# Side-chain replacements in a minibinder against a DUF3848 domain

The site on the target, a DUF3848 domain-containing protein from Bacillota, posed a problem of mixed chemistry. Its largely helical surface placed acidic side chains among tyrosines and leucines, so a partner had to cover nonpolar patches while leaving nearby carboxylates paired or solvated.

Target sequence: MTNDELNTALYEKMFAEQETYRAWLLSQPSEEILNHTYEYTVREDILLSMEYNDLPDAQAKALLKSPTPLADIFKDWEHKETGYMEDIWQTVADRAKSEVQKQKKKEDKER

Starting 66-residue minibinder: MYKRFGNLGLSKEELIEIANERRAESLSRLADEVENEADHMSEEEREEIKQVLFYLYLYFYFLFNQ

Predicted starting complex, target first:
Amino acid sequence: MTNDELNTALYEKMFAEQETYRAWLLSQPSEEILNHTYEYTVREDILLSMEYNDLPDAQAKALLKSPTPLADIFKDWEHKETGYMEDIWQTVADRAKSEVQKQKKKEDKER
Amino acid sequence: MYKRFGNLGLSKEELIEIANERRAESLSRLADEVENEADHMSEEEREEIKQVLFYLYLYFYFLFNQ
């Protein structure tokens, strides 16, 4: 796959993850939706960051292996709070690097 | 290809404006879905959610337009 195909596949996976999250929210009591409006909004910002940034092949592949890359990136975001849009992109990049490291460890252990 | 626009060399102000527009669209979509698809809620609960979404939009708008 080309770099563009990998990043598009990742974006589509993250977009589908958000669609599932939205459906889950709509099925919940109102208080649950209210408690998750911030996360919903940050996830939408993460999707936007994927629209104008490309990850290197290894990083995109690593995030594609996660069943929930949006949720993973949001969890990392919760530990940051300054320079919001610049930090959104940096959070995506940091998670991608972490997933590459986890794959290397997993491959080493399976030998 | 135009994939996800890539690095267009946009200014900080242009990126903030793009983000503001996307948030307005995304929160409006959720508000509409709550109104039309969340039949398990009362009208008062739906209105409360719409108000919170609007305030959340304003929070991010003013956070980044300083």

All structures and effects on binding described here were computational predictions, and none was measured. The starting design served as the first running best.

## 1. R22K and R29S

The R22K/R29S mutant was built from the running best and was predicted to be a far weaker binder. In the binder's first helix, Arg22 had rested against target Leu48 and formed a salt bridge with target Glu51. Binder Arg29 had paired with target Glu19 while lying against the like-charged target Arg22. The mutant could not be placed reliably on the target. Disrupted charge pairing was a plausible cause, although the two replacements could not be judged separately.

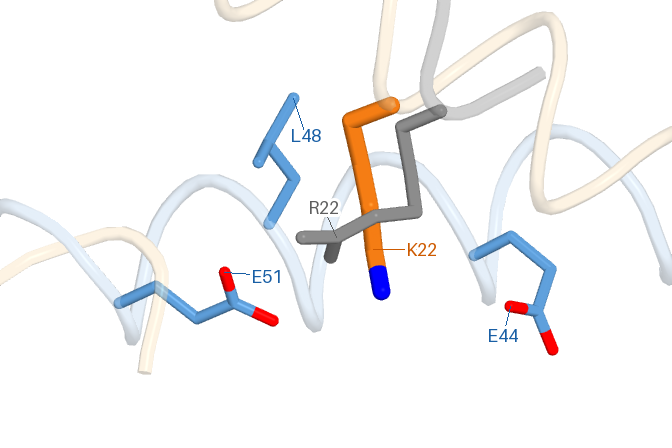
R22K is overlaid on the earlier design's pose, with the old side chain in gray, the new one in orange and target Glu44, Leu48 and Glu51 in blue. The close-ups each come from a single predicted structure, whose polar contacts are dashed; a bond that most other predictions lack is treated as absent in the text.

## 2. M1Q

Set against the running best, the M1Q mutant was computed to bind about the same. At the binder's N-terminus, Met1 had made no persistent contact, whereas glutamine lay against target Phe15. The added contact brought no evident benefit, and the starting design was retained.

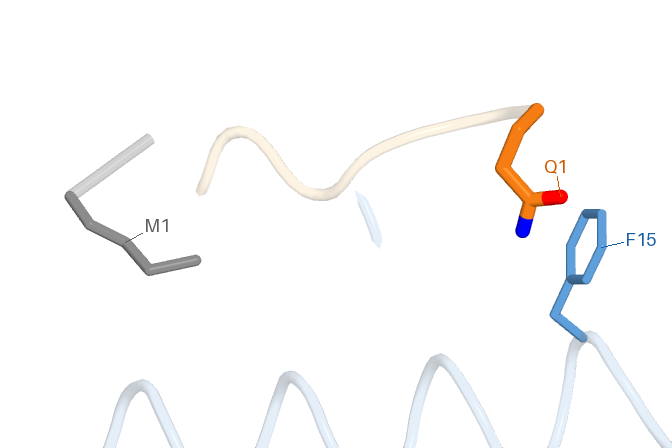
M1Q is shown near target Phe15, with the old binder overlaid on the new pose.

## 3. M1Q and F5K

The binder bearing M1Q and F5K was predicted to engage the target more tightly than the running best did. Binder Gln1 again met target Phe15. In the same loop, Lys5 preserved the phenylalanine's backbone hydrogen bond to target Glu51 and its packing against target Tyr52, and it added a salt bridge to Glu51. Binder Arg4 exchanged a hydrogen bond to the backbone of target Met50 for one to that of target Asp4.

Because M1Q alone had made little difference, the gain probably came from lysine, whose methylene chain can cover a ring while its amine pairs with an acid. Both replacements were carried forward.

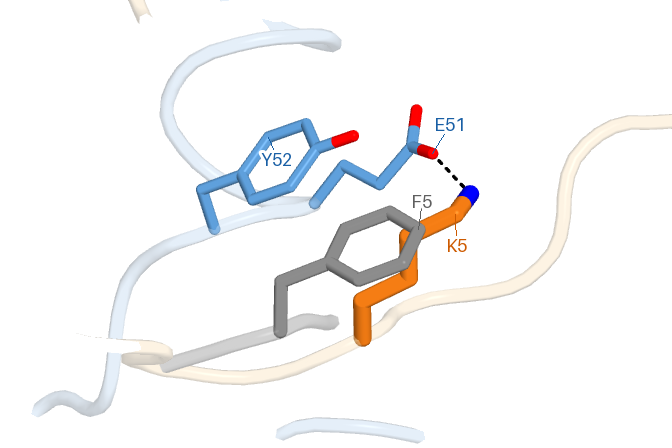
F5K is shown with target Glu51 and Tyr52.

## 4. R4L

Built from the new running best, the R4L mutant was modelled as much the weaker binder. Binder Arg4 had formed salt bridges with target Asp4 and Asp54, hydrogen-bonded to target Thr8 and the Asp4 backbone, and lain against target Asn7, Tyr11 and Glu51. Leucine touched only target Tyr52, and binder Lys5 lost its contacts as well. The arginine therefore appeared to hold this stretch of loop in place through polar interactions that leucine could not supply.

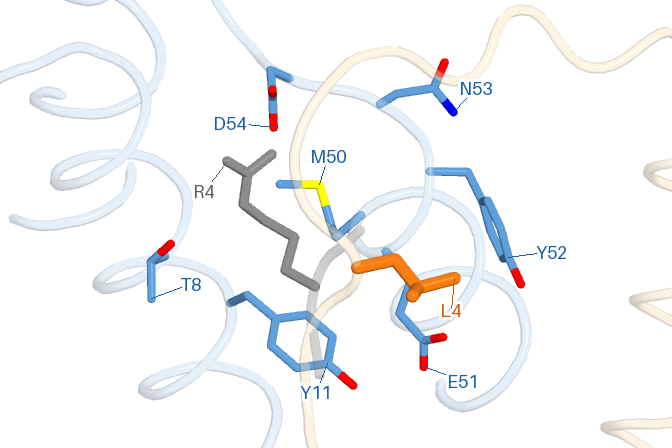
R4L is shown with target Thr8, Tyr11 and Met50 through Asp54.

## 5. L27Q

Compared with the running best, the L27Q mutant was predicted to bind far more weakly. Leu27, in the binder's first helix, had packed against target Tyr40, and no dependable bound arrangement emerged with glutamine. A polar amide was presumably a poor substitute for hydrocarbon against this ring.

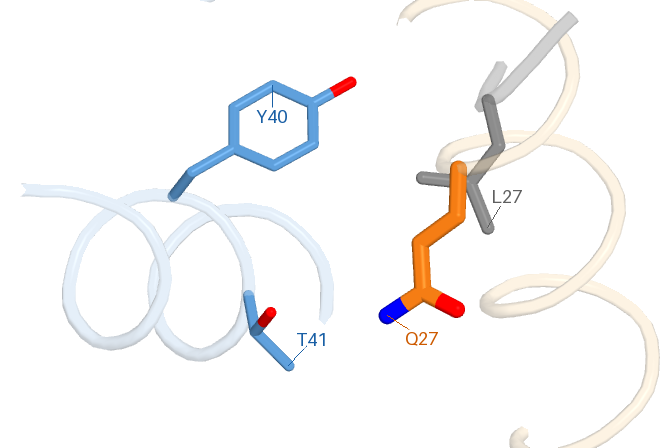
L27Q is shown with target Tyr40 and Thr41.

## 6. L10I and R23I

The binder bearing L10I and R23I was expected to hold the target much less tightly than the running best did. Binder loop position 10 contacted target Tyr52 with either side chain. In the first helix, Ile23 lay against target Thr41 and Asp45 but lacked the arginine's salt bridge to Asp45, while binder Leu15 gained contact with target Leu48. Placing hydrocarbon beside an unpaired carboxylate may have been costly, though a contribution from L10I could not be excluded.

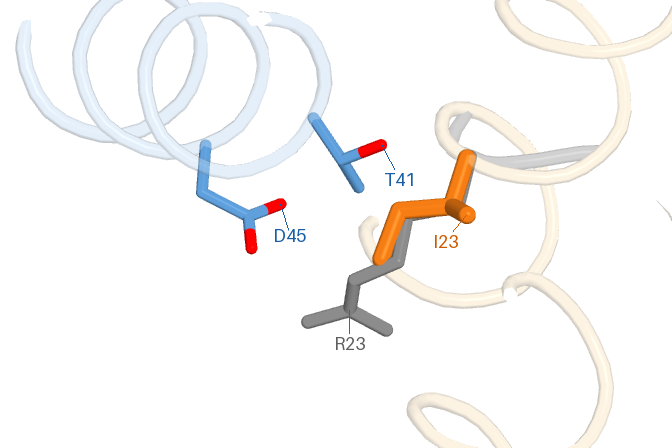
R23I is shown with target Thr41 and Asp45.

## 7. I18H and R29H

The I18H/R29H mutant, derived from the running best, was computed to be the weaker binder by a wide margin. In the binder's first helix, Ile18 had spanned target Leu48 and Tyr52, but histidine met only Tyr52. Binder His29 stayed against target Arg22 without the former salt bridge to target Glu19, and the backbone of binder Ser26 lost its hydrogen bond to target Tyr40. Poorer nonpolar packing, lost charge pairing or both could have been responsible.

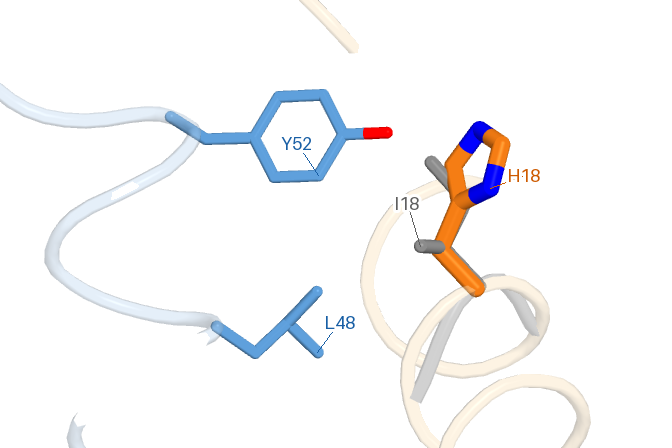
I18H is shown with target Leu48 and Tyr52.

## 8. E45I

Relative to the running best, the E45I mutant had far weaker predicted binding. Glu45, in the binder's second helix, had rested on target Ser30, and the mutant's position on the target was uncertain. That modest contact did not explain so large an effect.

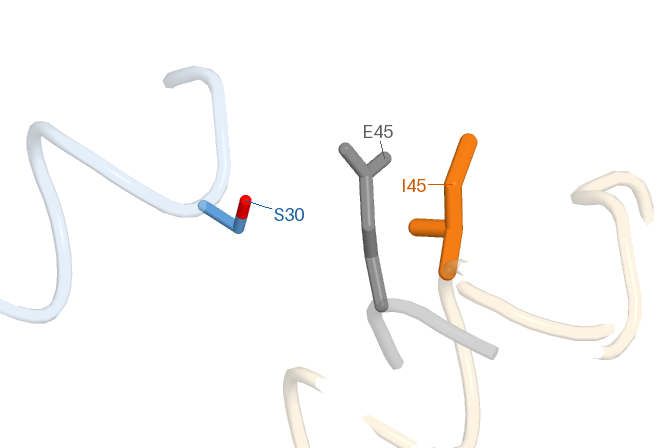
E45I is shown with target Ser30.

## 9. E48R

The binder bearing E48R was predicted to engage the target about as tightly as the running best did. Both side chains packed against target Leu34 from the binder's second helix, and arginine added a salt bridge to target Glu31. Ion pairs near solvent often barely repay the cost of shedding water, which may have applied here. The replacement was not kept.

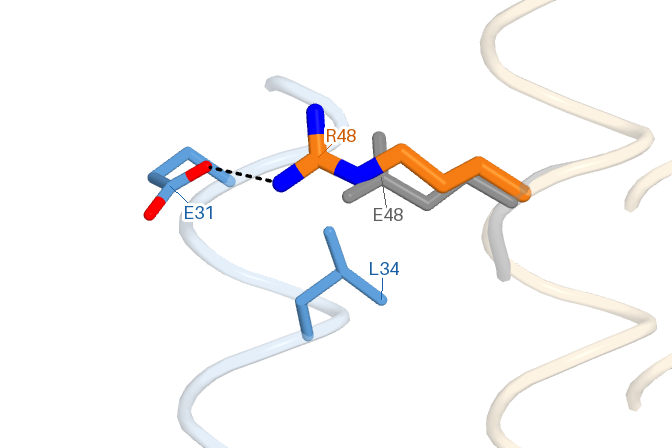
E48R is shown with target Glu31 and Leu34.

## 10. M41L

The M41L mutant was made from the running best and was modelled as the stronger binder. In the loop between the binder's helices, Met41 had touched target Ser30 and Ile33, whereas leucine touched only Ser30. The contacts thus did not account for the gain, although a less flexible side chain might have been cheaper to immobilize. M41L was carried forward.

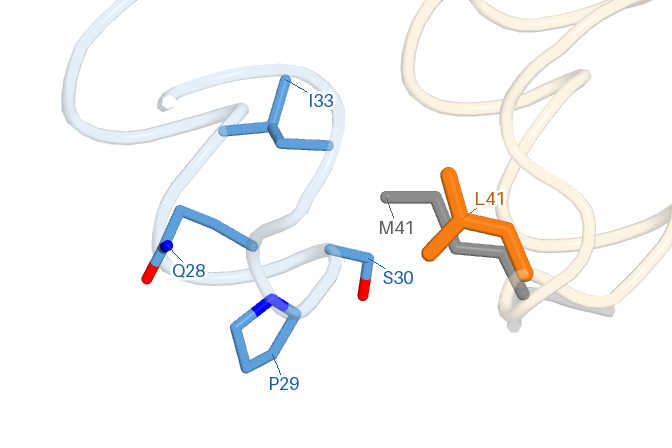
M41L is shown with target Gln28, Pro29, Ser30 and Ile33.

## 11. K12Y

Against the running best, the K12Y mutant showed about the same computed binding. Neither lysine nor tyrosine made a lasting target contact from this position in the binder's first helix. Binder His40 lost its hydrogen bond to the backbone of target Leu26 at no apparent cost. The running best was unchanged.

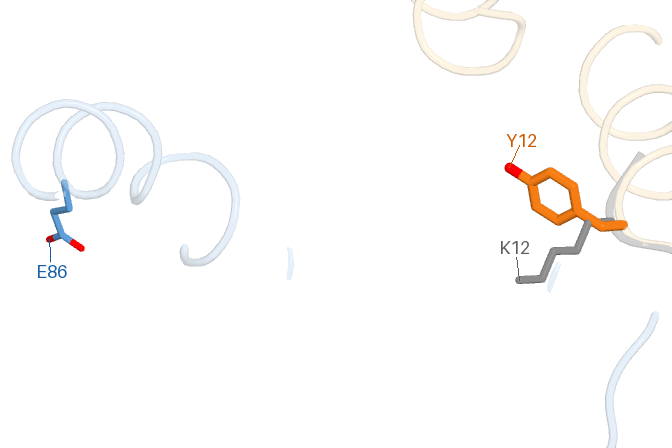
K12Y is shown with target Glu86.

## 12. L56Y and F64Y

The binder bearing L56Y and F64Y was expected to engage the target less tightly than the running best did. In the binder's second helix, Tyr56 lay against target Thr37 and Tyr38, as leucine had. Binder Tyr64 grazed target Asp45 and Trp77, where phenylalanine had made no stable contact. The bulkier ring at position 56 may have fitted less well, but the contacts offered no clear cause and neither replacement was tested alone.

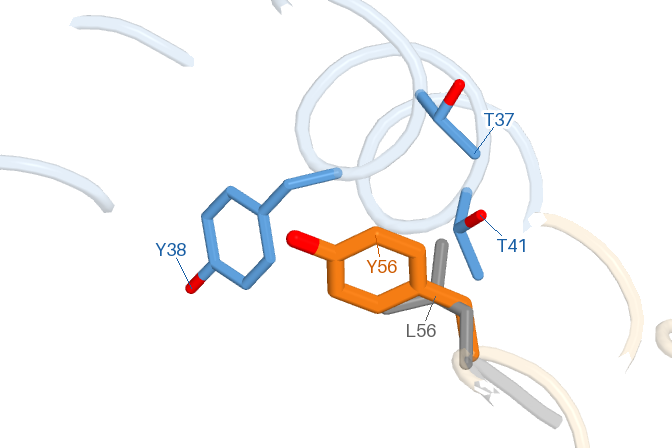
L56Y is shown with target Thr37, Tyr38 and Thr41.

## 13. I18F and R23Q

Built from the running best, the I18F/R23Q mutant was predicted to be a far weaker binder. Binder Phe18 only brushed target Leu48, whereas isoleucine had packed against both target Leu48 and Tyr52. Binder Gln23 offered target Asp45 a hydrogen bond in place of a salt bridge and gave up contact with target Thr41. The salt bridge from binder Lys5 to target Glu51 also disappeared. Together with mutants 6 and 7, this suggested that shape mattered at position 18 and charge at position 23, although neither effect was isolated.

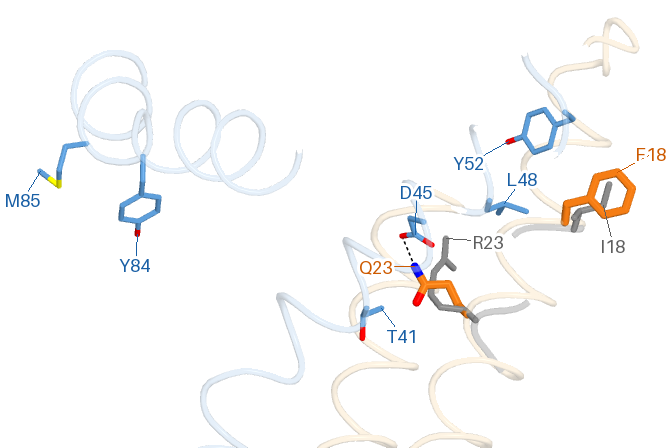
R23Q and I18F are shown with target Thr41, Asp45, Leu48, Tyr52, Tyr84 and Met85.

## 14. L56T

Compared with the running best, the L56T mutant was computed to bind more tightly. Binder Leu56 had packed against target Thr37 and Tyr38. Threonine gave up Tyr38 but stayed against Thr37 and hydrogen-bonded to it, suggesting that a small hydroxyl-bearing residue suited this partly polar spot.

Changes elsewhere may also have contributed. Binder Phe60 reached target Val42, and binder Asn7 formed a main-chain hydrogen bond with target Tyr52. Binder Ser26 settled against target Tyr40 while losing its hydrogen bond to target Glu44. L56T was carried forward.

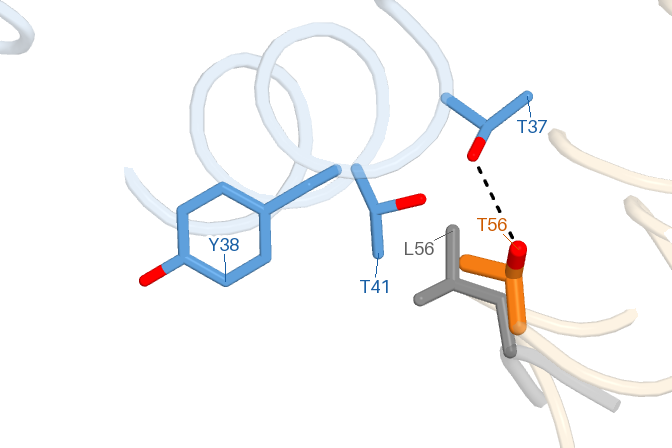
L56T is shown with target Thr37, Tyr38 and Thr41.

## 15. L53R

The binder bearing L53R was predicted to engage the target far less tightly than the running best did. Leu53, in the binder's second helix, had rested against target Thr37, and the mutant yielded no trustworthy model of the complex. A long, charged side chain was probably hard to accommodate where the helices met.

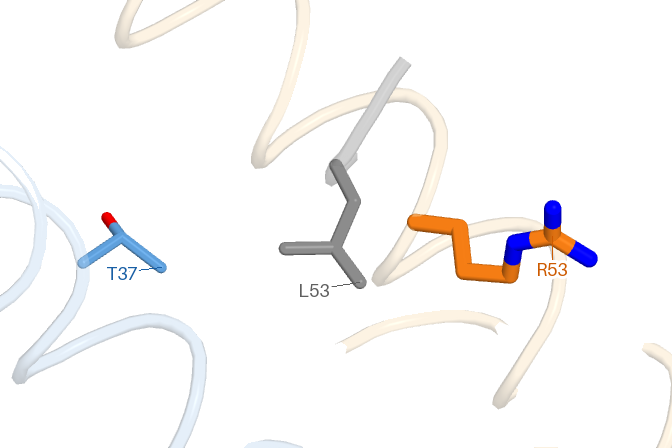
L53R is shown with target Thr37.

## 16. N7I

The N7I mutant was built from the running best and was modelled as a much weaker binder. In the binder's N-terminal loop, isoleucine lay against target Asn53, and the asparagine's main-chain hydrogen bond to target Tyr52 was gone. Binder Gln1 left target Phe15, and binder Arg4 lost its hydrogen bonds to target Thr8 and the Asp4 backbone. Asparagine tolerates backbone conformations that β-branched residues disfavor, so the replacement may have reshaped the loop.

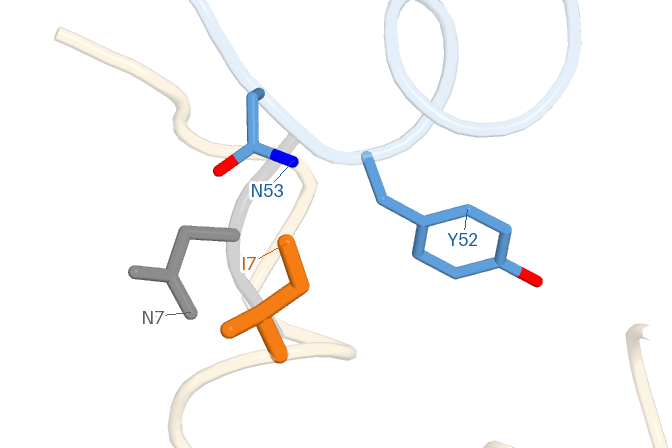
N7I is shown with target Tyr52 and Asn53, with the old binder overlaid on the new pose.

## 17. L8F

Set against the running best, the L8F mutant was expected to bind more weakly. Binder Leu8 had packed against target Tyr52 from the N-terminal loop, whereas phenylalanine found no consistent contact. The larger, rigid ring apparently could not occupy the same space, and leucine was retained.

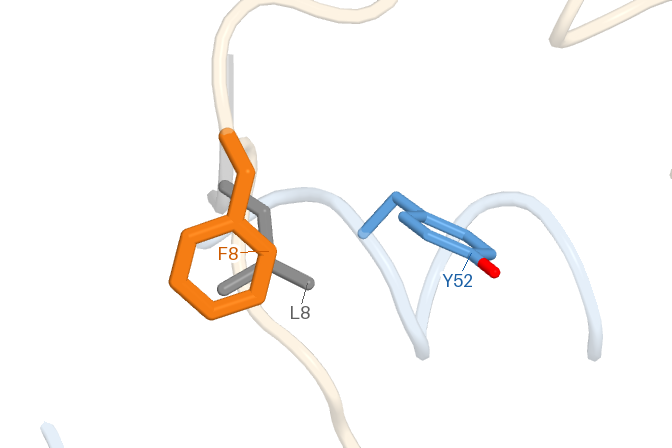
L8F is shown with target Tyr52.

## Overall best design and preferences of the site

The overall best design carried M1Q, F5K, M41L and L56T. Its interface was modelled with confidence, and it was predicted to bind far more strongly than the starting design.

Final sequence: QYKRKGNLGLSKEELIEIANERRAESLSRLADEVENEADHLSEEEREEIKQVLFYTYLYFYFLFNQ

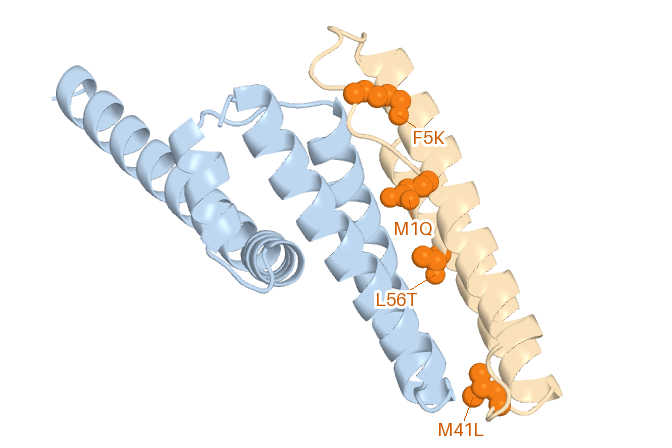
The whole final complex is shown with the target in pale blue, the binder in pale orange and the side chains that differ from the start as orange spheres.

The predictions favored positive binder side chains opposite the target's acids: Arg4 at target Asp4 and Asp54, and Lys5 at target Glu51. They also supported keeping binder Arg22, Arg23 and Arg29 opposite target Glu51, Asp45 and Glu19, respectively, although that evidence came only from paired replacements.

For packing, the predictions favored aliphatic binder residues: Leu8 at target Tyr52, Leu27 at target Tyr40, Leu41 at target Ser30, Leu53 at target Thr37 and, less certainly, Ile18 across target Leu48 and Tyr52. They also favored a small hydrogen-bonding threonine at binder position 56, Asn7 in the binder loop that paired with the target backbone and, for unclear reasons, binder Glu45.

The changes to avoid, by these predictions, were removing the arginine salt bridges, placing polar or charged groups at binder positions 27 and 53, and introducing isoleucine at positions 7 and 45. Aromatic rings were disfavored at binder position 8, and possibly at 18 and 56. An added peripheral contact, as with M1Q or E48R alone, was not enough to strengthen predicted binding.